# Mutating a minibinder against a bacterial DUF222 protein

The target is a bacterial DUF222 domain-containing protein, possibly just one domain of it.

Target sequence: MSTPQDPAAAGFTLLDRQDAADLATYVSRARSVDPQAAVRLQGLDRVLAAWVSVIHPAGLLDTAPVVLGLRTMGLAQSCDLDLTVAASAITDRLARVAAEPEPAQPSPVFLSAPPQQVSAAWAGIVAPRTGWSAAGTVASHRVHEVARRGVQAVADTVPPDAGAPVVQKVRSRVWGASSDWGPLDGPEIPDGAAFALDVLGFIPSAEPTVRVAVEQTGQWARLSTGAGHVLVKLPR

Starting binder: DAIAFFISLLARLFRRFDDDDDSDDSRDRRFSRAFFDRAYRLFRAYFQENGFSFDGFSPSDFRSAFFLFVFFD

Predicted starting complex, target first:
């Protein structure tokens, strides 16, 4: 007897194809930063949290900030899975969903759990869920300016034939620095957060008046738009 | 800031529905596409009637912002 409980039936039920498309876009942007990117998919009751890392220390002596991307969305069924998987495994599954005919009515989308998990040093770094207080807002054009200046600084500093450790040291210095983002109540935000907001597509390029909400708890800052959130662990 | 206020108001309304009906069936309806479409239309109308701008705020943006509050308590 073939049981209807297929072992591959574990997974996440998203509310509709728009949420599936949004997740695919988000995870694809993480892959553009690192083709070997991992994604942590965390089900908490009816909420899916999808975590990626944009910047994190390569080793004990690396001063890079911890800069994580987060996208949250609803689940049609309660879920407590917590998986760290290759980003490519998620985009492959979502590409198959996108290839299916669009249903006549909005309907839930099942995202099966990839069978193999991967190890990611950043996946054990947990931002607090409580204690957040407002620290102000930042205009999206300021975020774009900080990100662009940092990208140019890395390009100007890294020799053309530099090896990965040299590249990482330059990235750690550039993205660990804190530019003038405008008036904020709280500690200085590493510029890597601006890079993450930009590269993950959380700020619209054509909308200079969109405001990024900034909140802080302990050594964490959270920068949020309607498209997603960046979490930065601040240096001591 | 206006978005944070709007979402906190929605979270309070969402919790009132939960308090009035504890059934799993009611929770399932609250996490449906139809629920969020109706909630979005109600809040869009509220903002427009009270002179707030709601330009460029899609139903998908509404759901995404809502789940920030649910995740972070």
């Amino acid at each position: 007897m073939s049981t209807p409980q297929d072992p591959a039936a574990a997974g996440f039920t998203l509310l509709d194809r728009q949420d599936a498309a949004d997740l695919a876009t988000y995870v694809s942007r993480a892959r553009s930063v690192d083709p070997q990117a991992a994604v942590r998919l965390q089900g908490l009751d009816r909420v899916l949290a999808a975590w990626v890392s944009v910047i994190h220390p390569a080793g004990l002596l690396d001063t890079a900030p911890v800069v994580l991307g987060l996208r949250t969305m609803g689940l049609a069924q309660s879920c407590d899975l917590d998986l760290t998987v290759a980003a490519s495994a998620i985009t492959d599954r979502l590409a198959r969903v996108a290839a299916e005919p669009e249903p006549a009515q909005p309907s839930p989308v099942f995202l099966s759990a990839p069978p193999q998990q991967v190890s990611a040093a950043w996946a054990g770094i947990v931002a607090p869920r409580t204690g957040w207080s407002a620290a102000g807002t930042v205009a999206s054009h300021r975020v774009h300016e900080v990100a662009r200046r940092g990208v140019q600084a890395v390009a100007d500093t890294v020799p053309p034939d530099a090896g990965a450790p040299v590249v990482q040291k330059v990235r750690s210095r550039v993205w660990g620095a804190s530019s003038d983002w405008g008036p904020l109540d709280g500690p200085e935000i590493p510029d890597g957060a601006a890079f993450a907001l930009d590269v993950l597509g959380f700020i619209p390029s054509a909308e200079p008046t969109v405001r990024v909400a900034v909140e802080q708890t302990g050594q964490w800052a959270r920068l949020s738009t309607g498209a997603g959130h960046v979490l930065v662990k601040l240096p001591r | 800031d206006a978005i944070a206020f709007f979402i906190s108001l929605l979270a309070r309304l969402f919790r009132r529905f939960d308090d009035d009906d504890d059934s799993d069936d009611s929770r399932d309806r609250r996490f449906s596409r139809a629920f969020f479409d109706r909630a979005y239309r109600l809040f869009r109308a509220y903002f427009q009637e009270n002179g707030f701008s709601f330009d460029g705020f899609s139903p998908s943006d509404f759901r995404s912002a809502f789940f920030l509050f649910v995740f972070f308590d």

All structures and mutation effects here are computed predictions, not measurements.

## Trial 1

R27E+S64A+L68R against the target: essentially no predicted effect. The starting binder has no reliable docked position to compare. In the mutant, R68 forms a salt bridge with target E215 and rests on H229, but also approaches the like-charged R222. Binder E27 only grazes target R46, and A64 grazes T72 and G226. The starting sequence remains the parent.

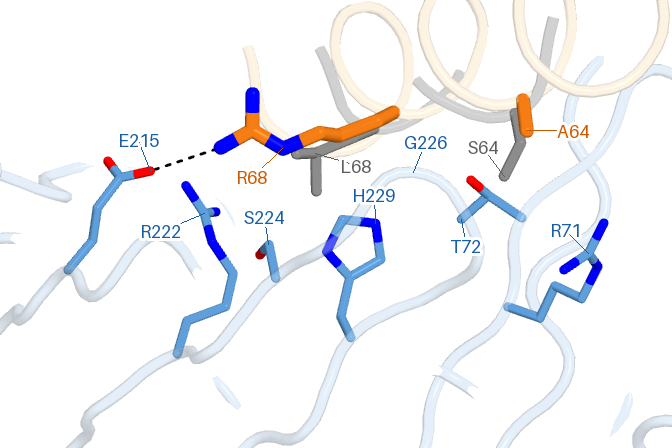
L68R and S64A with target T72, E215, R222, G226 and H229; old side chains are gray, new ones orange and target residues blue. Each close-up shows one of several predicted models, with close polar atoms joined by dashes; only those that persist from model to model count as bonds in the text.

## Trial 2

If the binder undergoes L68S, its complex is predicted to form far more readily. Serine 68, in helix 4, hydrogen-bonds to target T72 and H229. A small hydroxyl side chain probably fits these polar partners better than leucine, which cannot offer such bonds. This mutant becomes the parent.

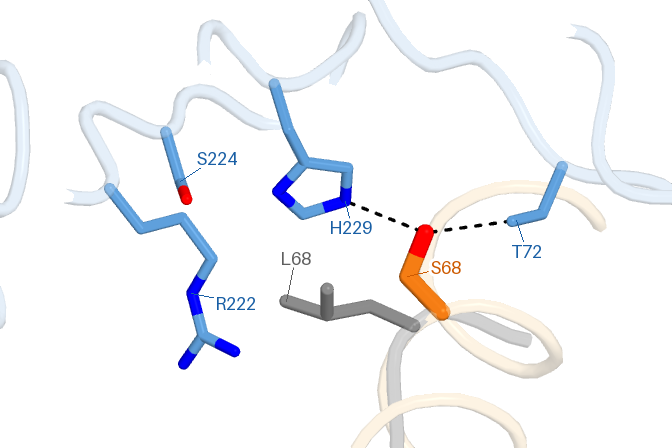
L68S with target T72, R222, S224 and H229.

## Trial 3

For F71Y, the predicted outcome is little change in affinity. Binder F71 nestles among target L44, V47, A49, W51, L70 and R129. Tyrosine keeps these contacts, loses one with T72 and adds a hydrogen bond to Q42. This largely hydrophobic pocket seems to accept either ring. F71 stays.

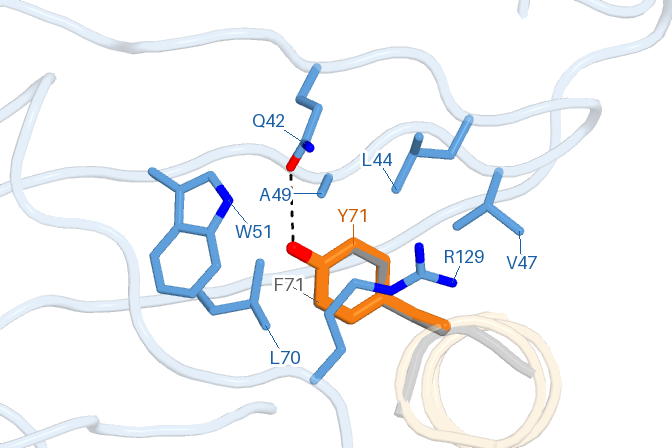
F71Y with target Q42, L44, V47, A49, W51 and R129.

## Trial 4

S60R+S68A+F72M against the target: predicted to be strongly unfavorable. The binder no longer docks reliably. In the parent, S60 touches target D22, S68 bonds to T72 and H229, and F72 lies against L70, R129, R222 and H229. Losing the hydroxyl at 68 is a plausible cause, but the mutations cannot be separated. None is kept.

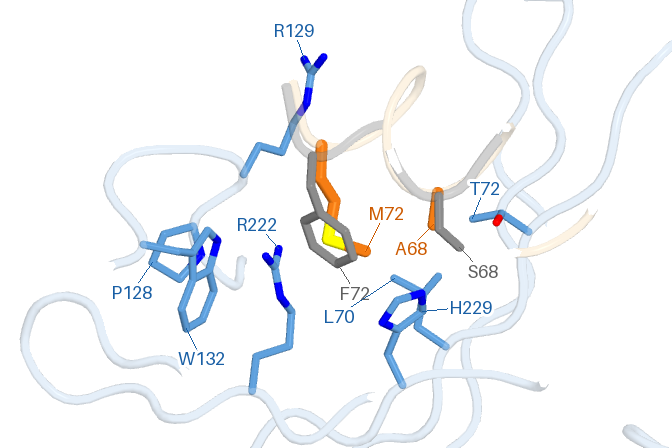
F72M and S68A with target L70, T72, R129, R222 and H229.

## Trial 5

With S60M+R63K+A65E, the complex is expected to form less readily. Binder R63 bridges target D16 and D19, whereas lysine reaches only D19. M60 adds contact with target Q18, E65 merely brushes T225 and G226, and binder S64 loses its hydrogen bond to the T72 backbone. Thinner polar pairing may explain the decline. The parent stands.

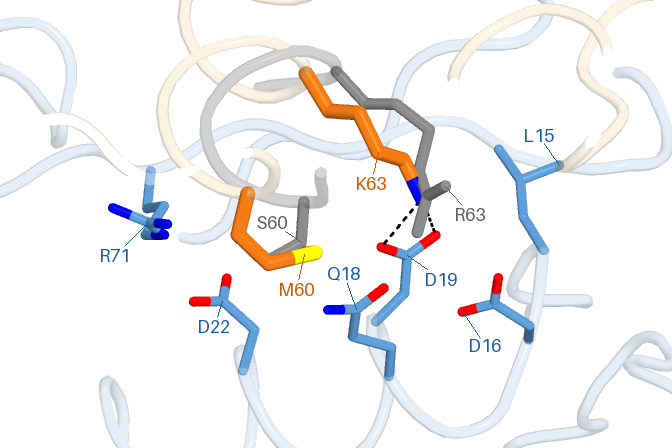
S60M and R63K with target D16, Q18, D19 and D22.

## Trial 6

For V70Y, the predicted outcome is a gain of affinity. Both residues lie against target V47 from helix 4. The larger ring may cover this hydrophobic spot better, though the unchanged contacts do not establish that. Y70 joins the parent.

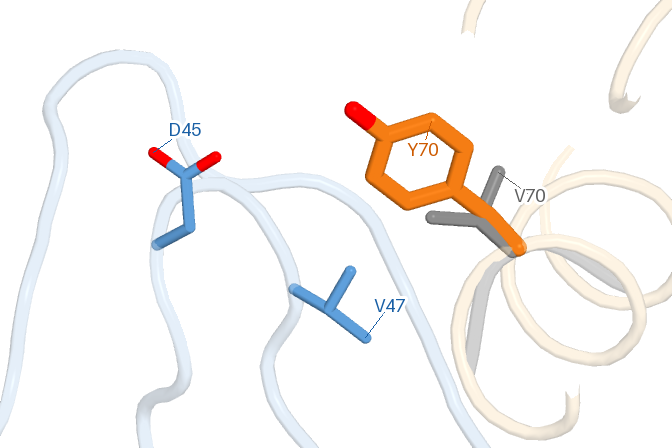
V70Y with target D45 and V47.

## Trial 7

N50R against the target: no appreciable predicted effect. Neither side chain at this helix 3 position holds a target contact, and binder F57 slips off target G226 at no evident cost. N50 stays.

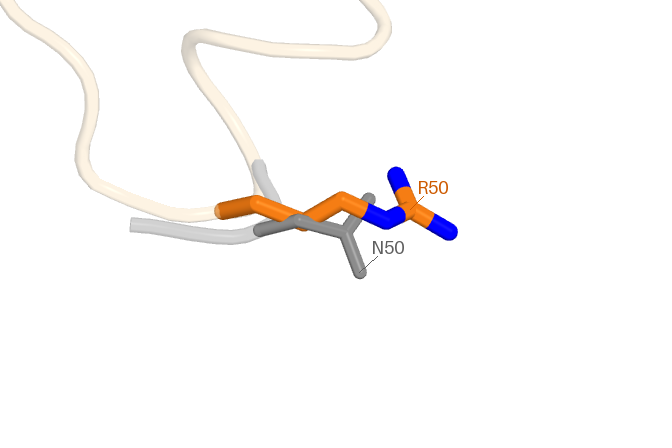
N50R, with no target residue close enough to draw.

## Trial 8

If the binder undergoes D61E, its complex is predicted to form about as readily. Binder D61 pairs with target R71 but sits near the acidic D22. Glutamate gives up both, so lost attraction and relieved repulsion may cancel. Binder F57 and S60 also lose contacts. D61 stays.

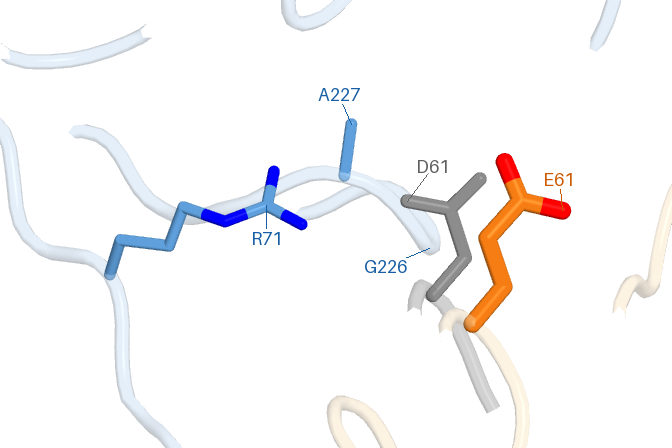
D61E with target R71, G226 and A227.

## Trial 9

For R16D+F17L+F57Y, the predicted outcome is improved affinity. Binder positions 16 and 17, in helix 1, make no lasting target contact before or after, and loop residue Y57 rests on target G226 as phenylalanine did. Binder S60 switches its hydrogen bond from target D19 to D22, D61 gains contact with A227, and F71 with Q42. The binder may seat slightly differently, but no single mutation can be credited. All three enter the parent.

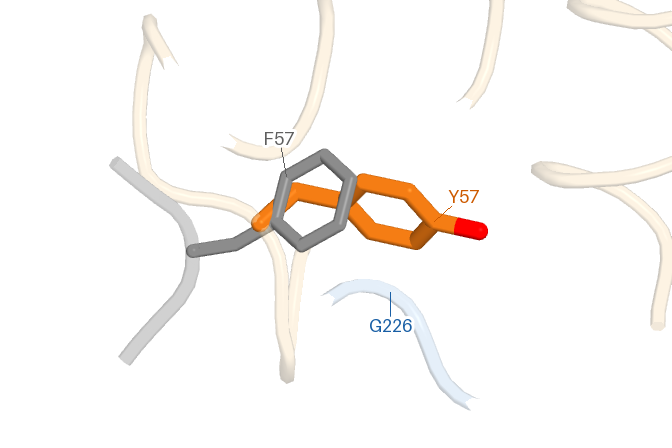
F57Y with target G226.

## Trial 10

F14L against the target: predicted to be highly unfavorable. Neither residue at this helix 1 position engages the target. Binder F71 loses target Q42 while R33 gains a salt bridge to D16, which hardly explains so large a drop. The ring may support the binder's own fold. F14 stays.

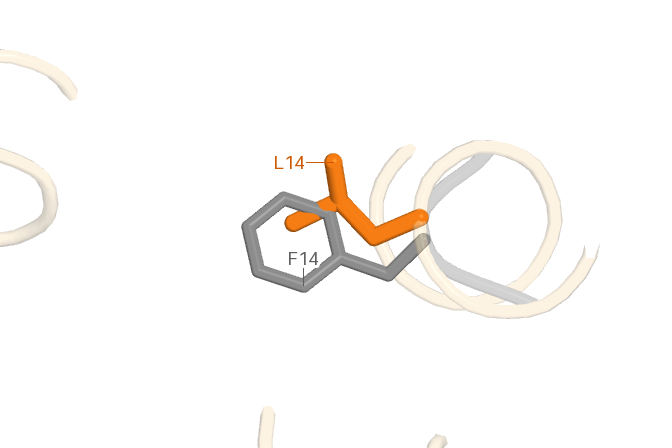
F14L, with no target residue near enough to show.

## Trial 11

With D25E+D28R+S60R, the complex is expected to form much less readily. In helix 2, binder position 25 stays clear of the target, while D28R replaces a salt bridge to target R46 with a glancing contact between like charges. R60 leans on target Q18 and D22 but loses serine's hydrogen bond. Either lost bond could contribute. The parent is unchanged.

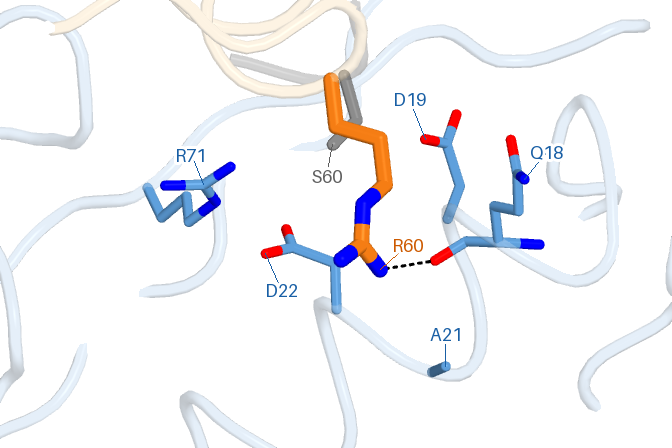
S60R with target Q18, D19, D22 and R71.

## Trial 12

For S60R alone, the predicted outcome is a loss of affinity. Arginine hydrogen-bonds to target Q18 instead of D22 and forms no salt bridge despite the nearby acids. Together with the methionine variant, this suggests that long side chains fit poorly here. The decline is smaller than in trial 11, so the helix 2 mutations probably added to that loss. S60 stays.

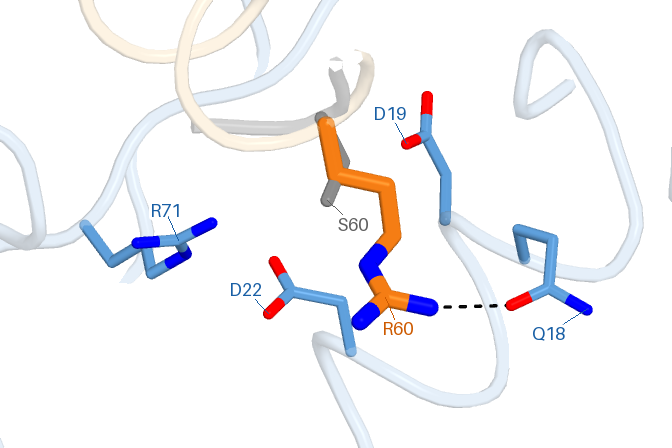
S60R with target Q18, D19 and D22.

## Trial 13

R63A+F67Y+F72M against the target: predicted to be very unfavorable. Alanine removes binder R63's salt bridges to target D16 and D19, although binder R33 picks up both acids. Y67 keeps the ring's contacts with target V47, M73 and G74 and adds T72. M72 retains target L70 and R222 but trades R129 and L231 for H229. Losing R63 or the F72 ring may be responsible, though neither is tested alone. None is kept.

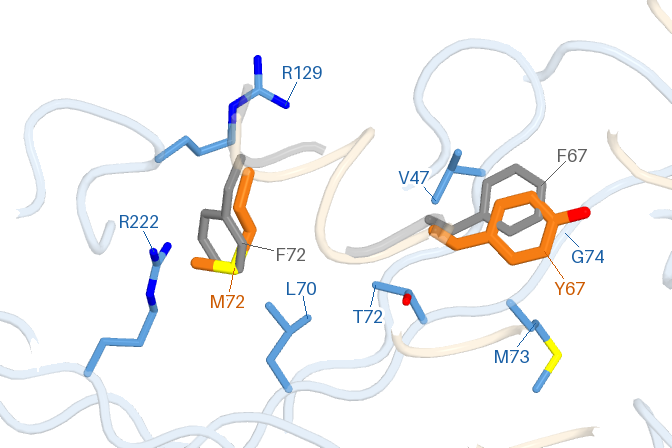
F72M and F67Y with target V47, L70, M73, G74, R129 and R222.

## Trial 14

If the binder undergoes L13Y, its complex is predicted to form about as readily. This helix 1 position has no persistent target contact with either residue and apparently tolerates the ring. L13 stays.

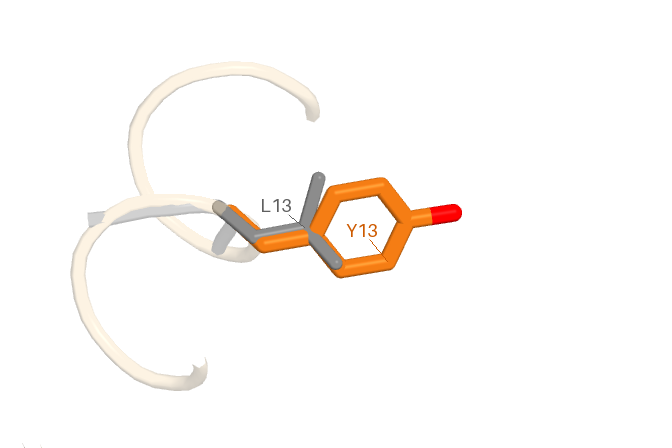
L13Y, with no target residue within drawing range.

## Trial 15

For G56A, the predicted outcome is a large loss of affinity. Glycine in this binder loop makes no steady target contact, whereas alanine presses against target P204 and E207. The methyl group may crowd the target, or the loop may need a backbone shape that favors glycine. G56 stays.

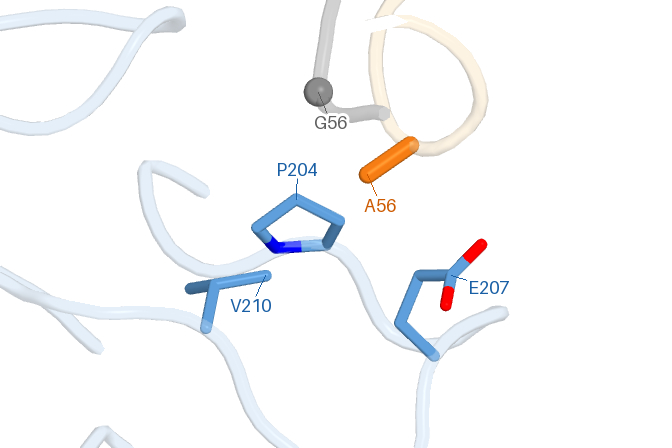
G56A with target P204, E207 and V210.

## Trial 16

N50R against the target, now on the updated parent: practically no predicted effect. As before, neither asparagine nor arginine engages the target, so the added charge has no partner there. N50 stays.

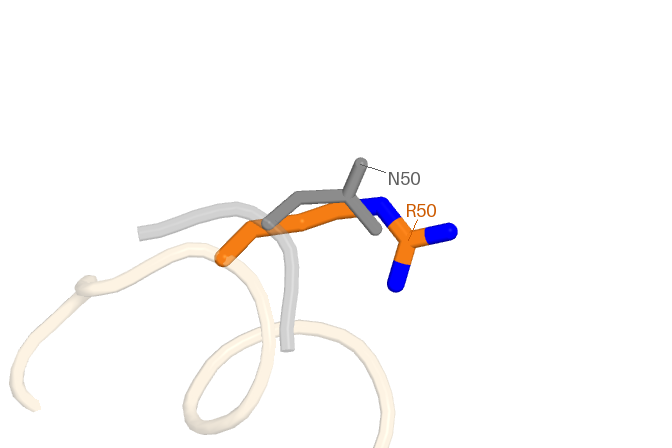
N50R, with no target residue close enough to show.

## Trial 17

With A65L, the complex is expected to form far less readily. Neither residue holds a target contact, yet binder Y57 loses target G226, D61 loses A227, and F71 exchanges Q42 for T72. Extra bulk may shift helix 4 and the preceding loop, which would also fit the decline with the variant containing A65E. A65 stays.

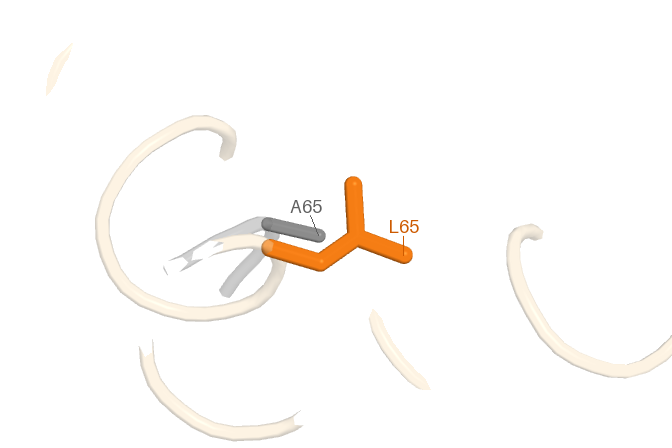
A65L, with no target residue near enough to draw.

## Final design and what the target favors

The best design is the parent from trial 9, carrying R16D+F17L+F57Y+L68S+V70Y. It is predicted to bind far better than the start, with a confidently modelled interface.

Final binder: DAIAFFISLLARLFRDLDDDDDSDDSRDRRFSRAFFDRAYRLFRAYFQENGFSFDGYSPSDFRSAFFSFYFFD

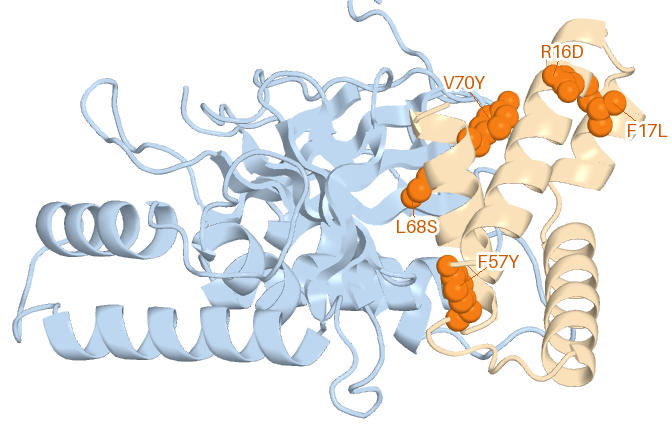
The whole final complex, with the target pale blue, the binder pale orange and side chains that differ from the start as orange spheres.

The predictions favor an interface carried by binder helix 4. The clearest preference is serine at 68, bonding to target T72 and H229, with S64 also bonding to T72. Aromatic rings surround it: F67 over target V47, M73 and G74; Y70 against V47, with a hydrogen bond to D45 in the final model; phenylalanine or tyrosine at 71 in the pocket around W51; and F72 against L70, R129, R222 and L231.

The target's acidic patch appears to suit a small serine at binder position 60, beside D22, and arginine at 63, bridging D16 and D19. An acid at binder position 28 complements target R46. Support for R63, D28 and F72 comes only from their contacts and from combined mutations.

The predictions argue against long side chains at binder position 60, added bulk at 56 or 65, and shrinking F14 to leucine, even though the last three positions make no steady target contact in the final design. Binder positions 13, 50 and 61 tolerate the substitutions tried, with no predicted gain.